User: How can a helix grip a surface made mostly of loops, where positively charged side chains lie near exposed hydrophobic ones? That is the problem posed by this bacterial PBP family phospholipid-binding protein.

The target is: MKEMEIISPSFINNGYMPKKHTGFDVDISPEFQLLNLSDNVVSIAIIMDDLDIPLRKALNHWLIWNIPKTDKIPENIPYGSSVSLLNNAIQGVAYGRNRYRGPKQPVFVRNTHRYIFNFYALDCFLNLDSHAKKKDLIETMSGHIIQQGSITGKYKR

The starting 82-residue minibinder is: MSPAKREMLTDQLLDSIPDFNVYVEFFIDMSNLYGKTAKEYKKGSKKAKEMLKKLAKTIRMIVAELKKINARIQELKALLAQ

Predicted structure:
């Protein structure tokens, strides 16, 4: 079984994210390409977290699910609970908004932060509304994950 | 006020509220760690004393940021109420 691989034209895995994907500039979501998707995949979900928040508490920056099977996630996904260009894929509540919010490290942090984008290839569409948070998405995906992959971007304030 | 400016200010307000809430979470977490570290200091730990100094500085920075974000939220609400 081939593992699902995630790449981006914007940054390499463990490389630095361009400023355009951060809260210090226009804050648009990156483009991604998914390799080795299984024939059985029905939908894609993405969870983005900042891994380097003090006290090892991850801060969730993005939740999106019910993206129909695709090998390309476009740049600059519009804000809102429903994404019409992705067949009404749903964005949950992450960092208080139904949209991607990129790096925006706290004023008291001086280190490089790692932002992981976890991709889940699912065997179904999920019955989960846009008020859902990270925990709700993880619980709802349980038992439906066919493939998983990730890419990590770094940013330093 | 133009509709474009109202939309821009509304978006800034909608971003600022979760920014405030995240800093409240930082404050709670650092305050809890401060309390735990203070117990270790009472037991005689010299390492705890240095950690308390660092935590106090961090907490002051968090509080200063909370005040700035709150002031901005109040300013945005006032502008949007006009």
């Amino acid at each position: 079984m081939k593992e699902m691989e995630i790449i981006s034209p914007s940054f390499i895995n463990n490389g630095y994210m361009p400023k355009k994907h951060t809260g210090f500039d226009v804050d648009i979501s990156p483009e991604f390409q998914l390799l080795n998707l299984s024939d059985n995949v029905v939908s894609i979900a993405i969870i983005m977290d900042d891994l380097d928040i003090p006290l090892r508490k991850a801060l969730n920056h993005w939740l999106i699910w019910n993206i129909p099977k695709t090998d390309k996630i476009p740049e600059n996904i519009p804000y809102g609970s429903s994404v019409s260009l992705l067949n009404n894929a749903i964005q949950g509540v992450a960092y208080g908004r139904n949209r991607y919010r990129g790096p925006k490290q706290p004023v008291f942090v001086r280190n490089t932060h790692r932002y992981i984008f976890n991709f889940y290839a699912l065997d179904c569409f999920l019955n989960l509304d846009s008020h859902a948070k990270k925990k709700d998405l993880i619980e709802t995906m349980s038992g439906h994950i066919i493939q998983q992959g990730s890419i990590t971007g770094k940013y330093k304030r | 006020m133009s509709p474009a400016k109202r939309e821009m200010l509304t978006d800034q307000l909608l971003d600022s509220i979760p920014d405030f809430n995240v800093y409240v979470e930082f404050f709670i977490d650092m305050s809890n760690l401060y309390g735990k570290t203070a117990k270790e200091y009472k037991k005689g730990s010299k390492k705890a004393k240095e950690m308390l100094k660092k935590l106090a500085k961090t907490i002051r920075m968090i509080v200063a940021e909370l005040k700035k974000i709150n002031a901005r939220i109040q300013e945005l609400k006032a502008l949007l109420a006009q």

Model: It has to compensate for the water that both kinds of surface give up. Here helix 1 makes most of the contacts, with help from helix 2. All structures and effects come from comparing computed predictions, and none is measured.

User: Round 1 makes L14→D and D19→W in helix 1. L14 rests against target R97, while D19 hydrogen-bonds to target Y95 and forms salt bridges with R101 and K104. Does this variant outperform the start?

Model: No, it is predicted to underperform badly. No reliable pose emerges, so its contacts are unknown. Losing nonpolar packing, charge pairing or both could be responsible.

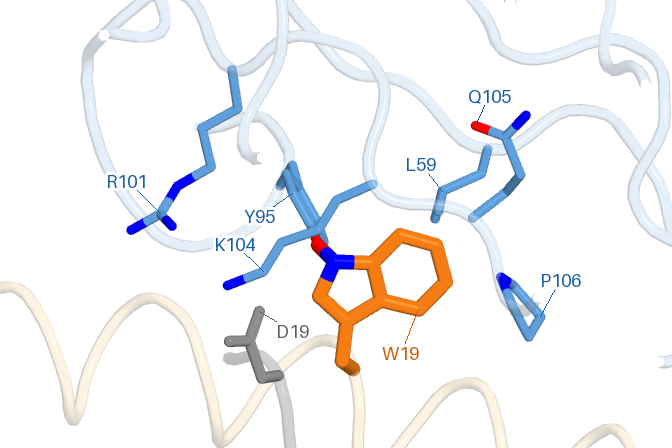
D19→W near target Y95, R101 and K104, with the old side chain gray, the new one orange and target residues blue. Each close-up shows one of several predicted models, with close polar atoms joined by dashes; the description keeps to bonds found in a majority of the models.

User: Binder D15 forms salt bridges with target R97 and R99 and also contacts R101. Is D15→R beneficial, detrimental or neutral?

Model: Strongly detrimental, by prediction. The arginine pairs with target D27 but lies close to R99 and R101, and binder D11 and L14 lose hold of target R97. A positive charge probably suits this arginine cluster poorly.

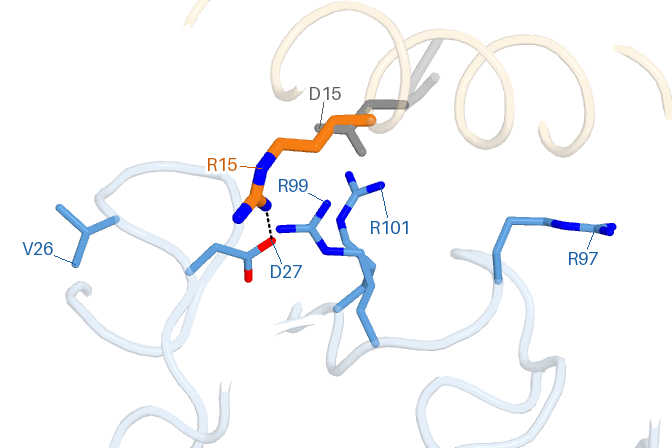
D15→R among target D27, R97, R99 and R101.

User: E25 in helix 1 has no lasting contact with the target. Does E25→M improve binding over the running best, still the start?

Model: Yes, predicted binding improves, and the mutation is carried forward. M25 lies against target I53 and R56. Its flexible, nonpolar chain likely covers the isoleucine and the arginine's hydrocarbon stem better than glutamate can.

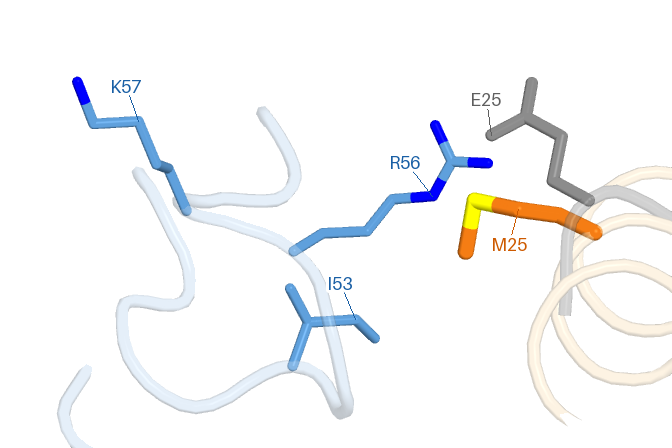
E25→M beside target I53 and R56.

User: Round 4 combines L14→S and D19→L, replacing the residues that meet target R97 and the R101 and K104 pair. Does it retain, exceed or fall short of the running best's binding?

Model: It falls far short in the prediction, and the binder cannot be placed with confidence. Serine offers little packing surface and leucine cannot form salt bridges, so either could contribute.

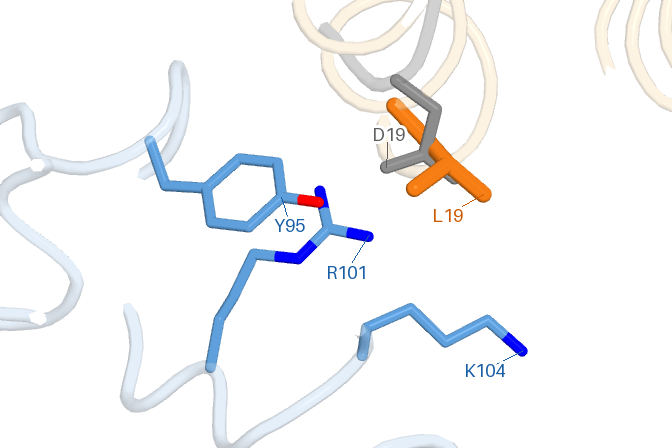
D19→L with target Y95, R101 and K104.

User: Binder M25 touches target I53 and R56, and binder L33 touches target L55. Is it correct that M25→Y with L33→A outperforms the running best?

Model: Incorrect; it is predicted to do far worse. Y25 hydrogen-bonds to target R56 but leaves I53, A33 no longer reaches the target, and binder D29 loses its salt bridge to R56. A bulky ring, thinner cover over target L55, or both may unsettle this end.

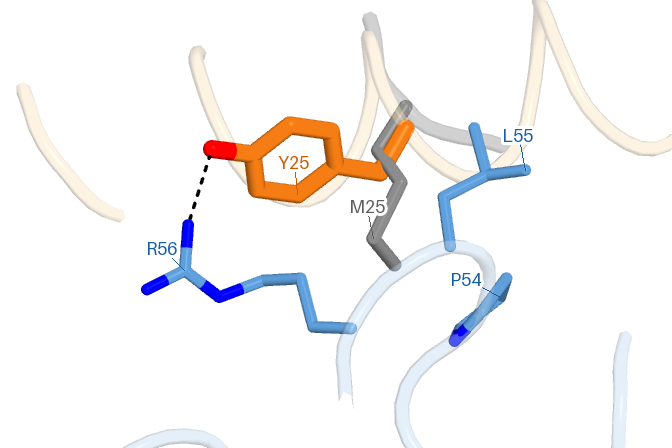
M25→Y near target P54, L55 and R56, with the old binder overlaid on the new pose.

User: In helix 2, I62 sits against target F108. What is your best estimate: does I62→M strengthen, weaken or preserve binding?

Model: It weakens it, by this computed estimate. M62 still touches target F108, as binder E65 now does, so the contacts do not explain the decline.

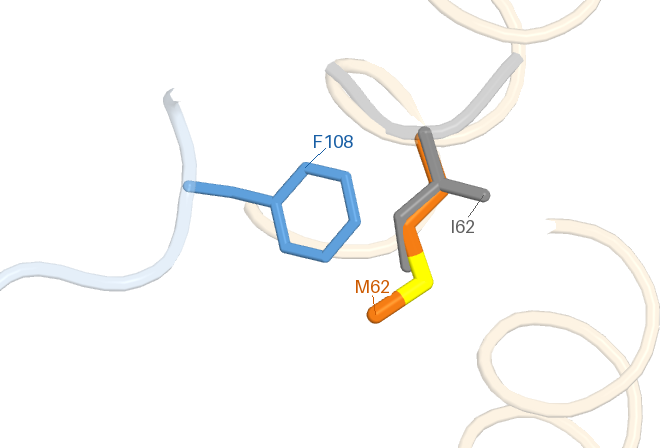
I62→M beside target F108.

User: Round 7 makes P18→A and M30→F in helix 1. P18 lies on target Y95 and G96, and M30 on target L55. Does this outperform the running best?

Model: Yes, it is predicted to, and both mutations are kept. A18 fits against target G96 and R97, while F30 spans target P54, L55 and F108. Alanine may relieve proline's strain on the helix, and the ring may join two hydrophobic loops, but their contributions cannot be separated.

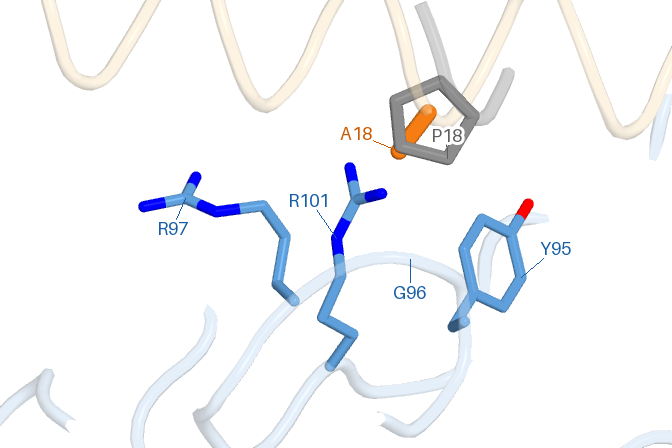
P18→A near target Y95, G96 and R97.

User: Binder F20 makes no consistent contact, whereas Y23 leans on target P106. Choose a label for F20→Y with Y23→A: beneficial, detrimental or neutral.

Model: Neutral in the prediction, so the running best stands. Neither new side chain holds onto the target, and nearby packing rearranges, with binder F26 trading target P106 for P54. The ring at position 23 seems dispensable here.

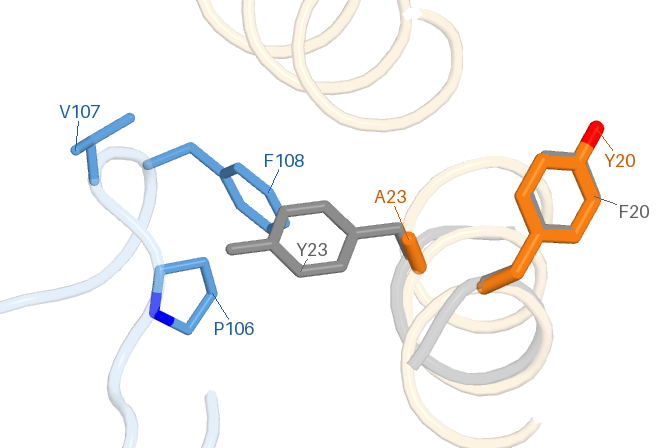
Y23→A and F20→Y with target P106, V107 and F108.

User: Binder F30 contacts target P54, L55 and F108, and K57 in helix 2 sits near the like charge of target R110. Do F30→I and K57→L together improve binding?

Model: No, predicted binding declines. I30 only grazes target L55, and L57 finds no stable partner. Losing the ring's reach plausibly outweighs any relief from charge repulsion.

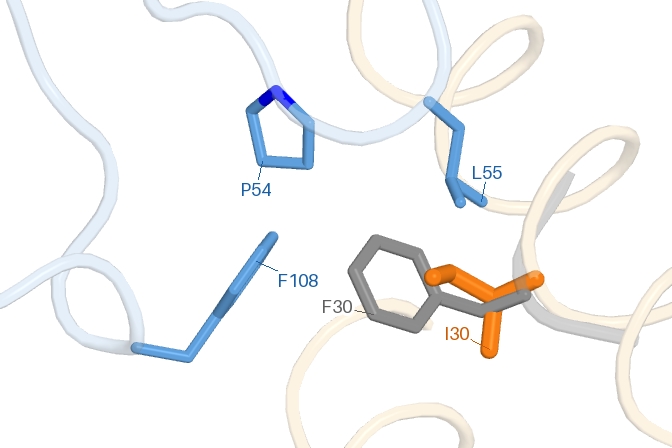
F30→I facing target P54, L55 and F108.

User: Round 10 pairs A18→E with Y23→T. A18 meets target G96 and R97, and Y23 meets target P106. Does the variant retain, exceed or fall short of the running best's binding?

Model: It is predicted to fall far short. E18 keeps only target G96, while T23 touches target F108. Since alanine is tolerated at 23 in round 8, the likelier problem is a charged glutamate pressed against the loop, though this pair does not isolate it.

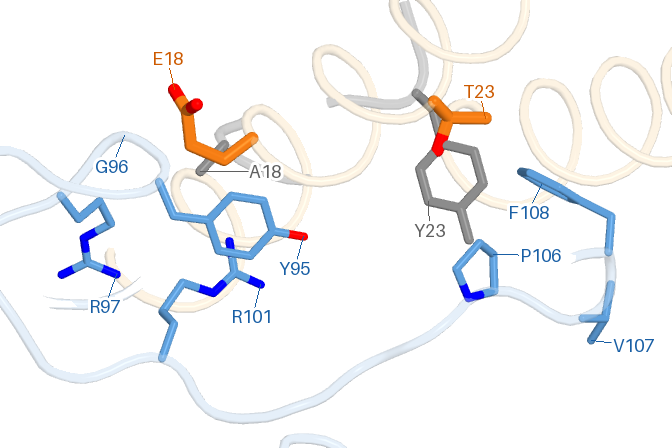
A18→E and Y23→T near target G96, R97, P106 and F108.

User: Binder L14 lies along target R97, and binder F30 among target P54, L55 and F108. Is it correct that L14→Q with F30→K outperforms the running best?

Model: Incorrect; modelled binding is much poorer. Q14 still touches target R97, but K30 merely brushes target F108, and binder L33 loses target L55. Lysine is probably a poor match for that hydrophobic patch, and glutamine may add to the cost.

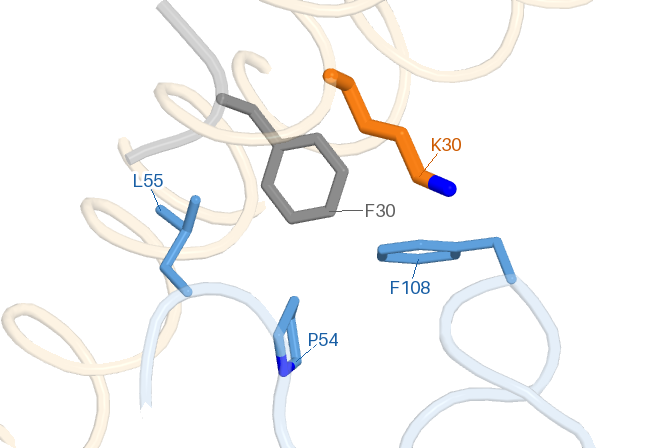
F30→K beside target P54, L55 and F108.

User: Binder L14 and A18 both touch target R97, and A18 also touches target G96. Would you estimate that L14→V with A18→L strengthens, weakens or preserves binding?

Model: It greatly weakens predicted binding. Both new residues keep those partners, but binder D11 loses its salt bridge and backbone hydrogen bond with target R97. Extra bulk at 18, or a shorter branched residue at 14, may alter how the helix seats.

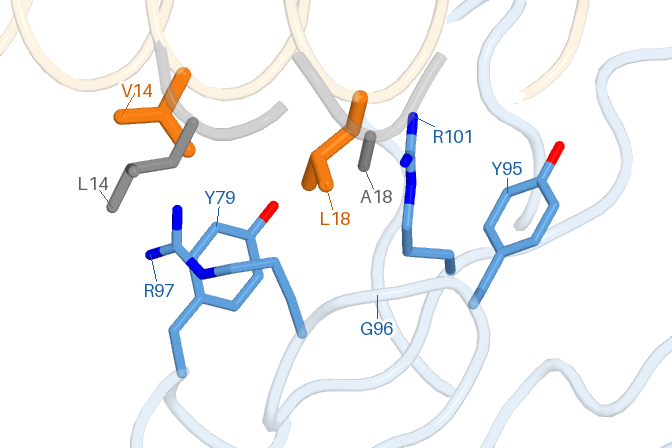
A18→L and L14→V around target G96 and R97.

User: Round 13 makes D11→Q and I28→K in helix 1. D11 has a salt bridge and a backbone hydrogen bond with target R97; I28 has no regular partner. Does this outperform the running best?

Model: Yes, it does in the prediction, and both mutations join the running best. Q11 hydrogen-bonds to target R97 and rests on target Y79, which gains a hydrogen bond from binder E7. K28 stays off the target. Glutamine's longer reach may help, although an indirect effect of the lysine remains possible.

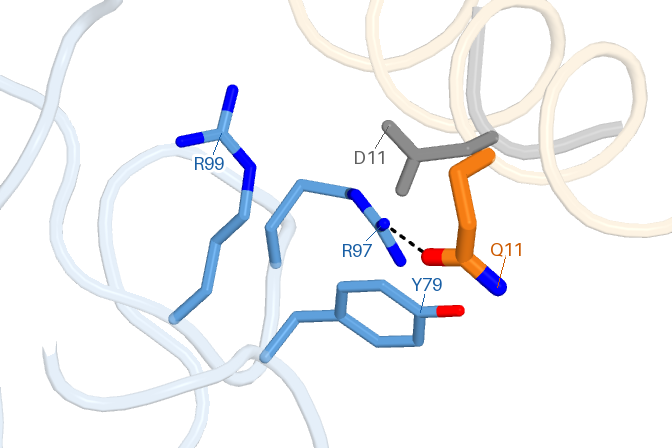
D11→Q with target Y79, R97 and R99.

User: Binder Q11 now engages target Y79 and R97, and binder L33 covers target L55. Is Q11→N with L33→A beneficial, detrimental or neutral?

Model: Neutral, as modelled, and neither is adopted. N11 keeps both partners, while A33 only skims target L55. Either amide seems to serve at 11, and the tolerance of L33→A suggests that M25→Y is the larger liability in round 5.

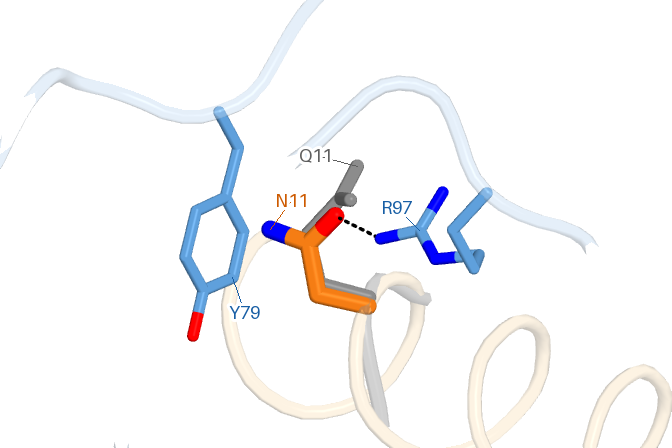
Q11→N beside target Y79 and R97.

User: Binder D15 pairs with target R97 and R99, while M61 in helix 2 lies against target V107 and F108. Do D15→Y and M61→W improve binding?

Model: No, predicted binding declines sharply. The pose shifts: Y15 lies against target Y79, R97 and R99 and makes hydrogen bonds to the loop backbone, W61 moves to target Q105, P106 and R157, and binder Q11 loses its contacts. The new interactions apparently cannot replace the salt bridges and original seating.

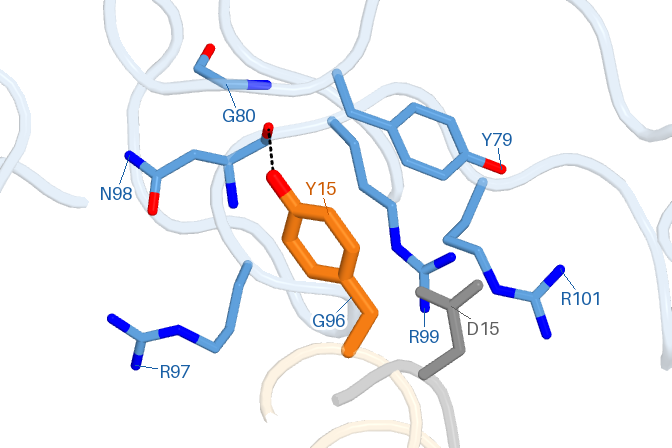
D15→Y among target Y79, G80, R97, N98 and R99.

User: Round 16 makes E7→A and F26→M. E7 hydrogen-bonds to target Y79, and F26 nestles among target I53, P106 and F108. Does this retain, exceed or fall short of the running best's binding?

Model: It retains it, by prediction, leaving the running best unchanged. A7 loses the hydrogen bond and M26 keeps only target P106, while binder D19 adds packing against target K104. The contacts do not make clear why these losses are tolerated.

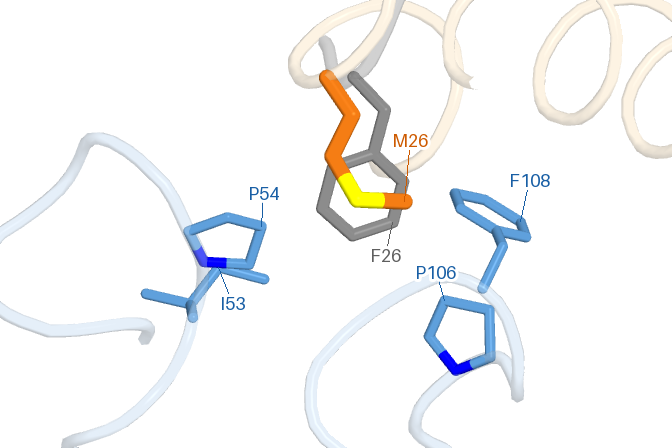
F26→M near target I53, P106 and F108.

User: Binder D19 forms salt bridges with target R101 and K104, and binder V22 touches target Y95. Is it correct that D19→L with V22→F outperforms the running best?

Model: Incorrect; it is expected to bind far less well. L19 scarcely reaches target Y95 and R101, while F22 contacts target Y95 and L59, which binder M25 no longer touches. Lost charge pairing would fit rounds 1 and 4 too, though each includes a second mutation.

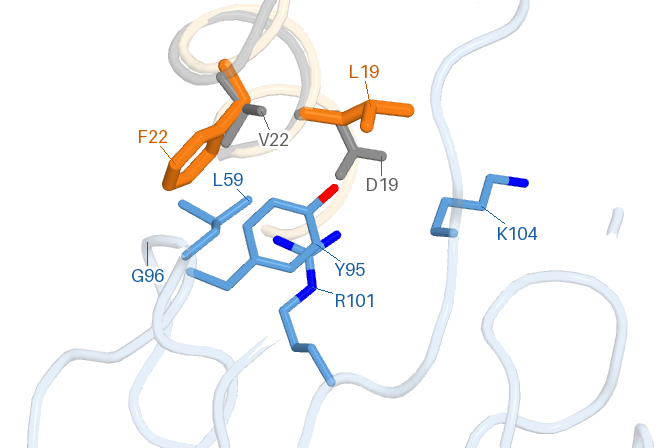
D19→L and V22→F with target L59, Y95, R101 and K104.

User: Binder M25 currently rests on target R56 and L59, and binder M61 on target V107 and F108. By your estimate, does M25→L with M61→I strengthen, weaken or preserve binding?

Model: It preserves predicted binding, so the running best stays. L25 makes only glancing contact with target R56, and I61 keeps target F108 alone. Both positions seem to accept another medium-sized nonpolar residue.

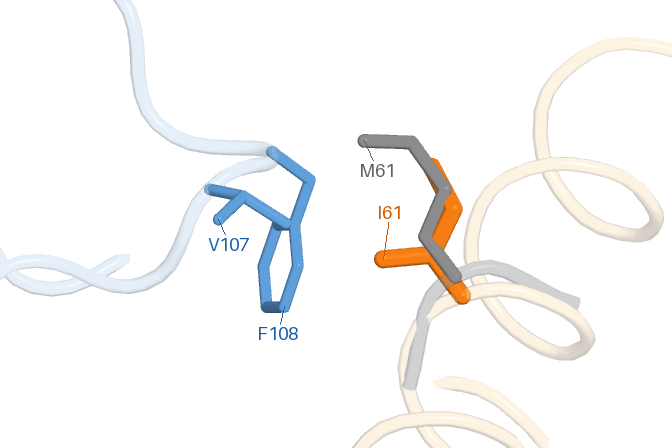
M61→I beside target V107 and F108.

User: Round 19 makes I59→L and M61→Q in helix 2. I59 has no persistent target contact, and M61 touches target V107 and F108. Does this outperform the running best?

Model: No, they are predicted to perform alike, and neither mutation is kept. Binder L59 stays off the interface, while Q61 still meets target F108. Position 61 may be exposed enough to accommodate a polar tip.

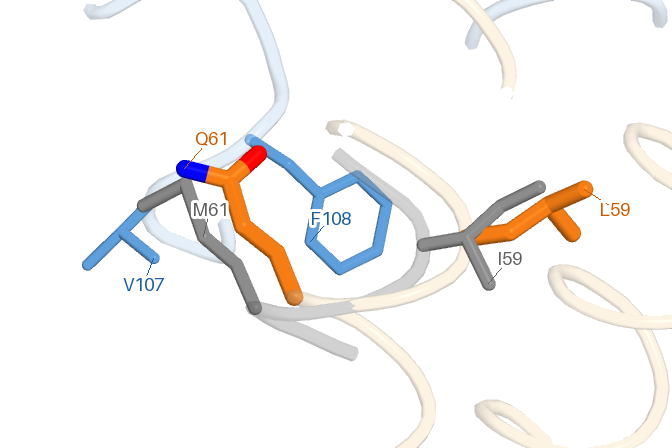
M61→Q and I59→L with target V107 and F108.

User: Which design is best overall?

Model: The round 13 design, carrying D11→Q, P18→A, E25→M, I28→K and M30→F. It is predicted to bind far better than the start, and its interface is modelled with confidence.

Its sequence is: MSPAKREMLTQQLLDSIADFNVYVMFFKDFSNLYGKTAKEYKKGSKKAKEMLKKLAKTIRMIVAELKKINARIQELKALLAQ

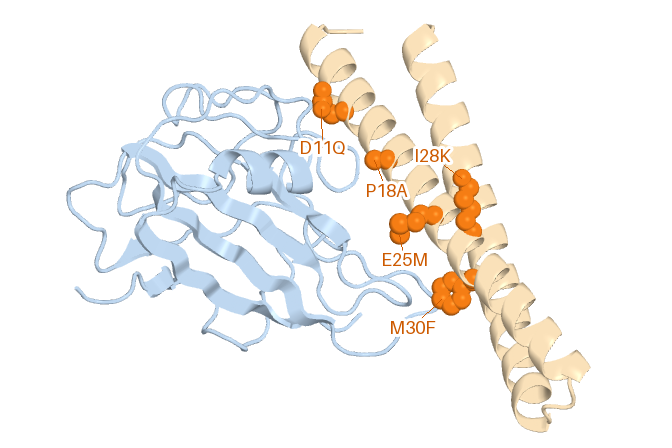
The whole final complex, with the target pale blue, the binder pale orange and side chains that differ from the start as orange spheres.

User: What does this target want from a binder?

Model: The predictions favor a helix that offers acids to the basic loop and nonpolar side chains to the patch beside it. Binder D15 pairs with target R97 and R99, and binder D19 with target R101 and K104. Around those acids, the favored designs have an amide at 11, leucine at 14 and a small alanine at 18.

Farther along, they favor methionine or leucine at 25, near target R56, and phenylalanine at 30, across target P54, L55 and F108. Helix 2 supports target F108, preferably with isoleucine over methionine at 62. Binder positions 7, 23, 26, 33 and 61 tolerate some substitutions.

They argue against replacing either acid, putting bulk or charge at 18, tyrosine at 25, or a smaller or charged residue at 30. Only E25→M, D15→R and I62→M are assessed alone, so the other preferences are inferences from paired mutations.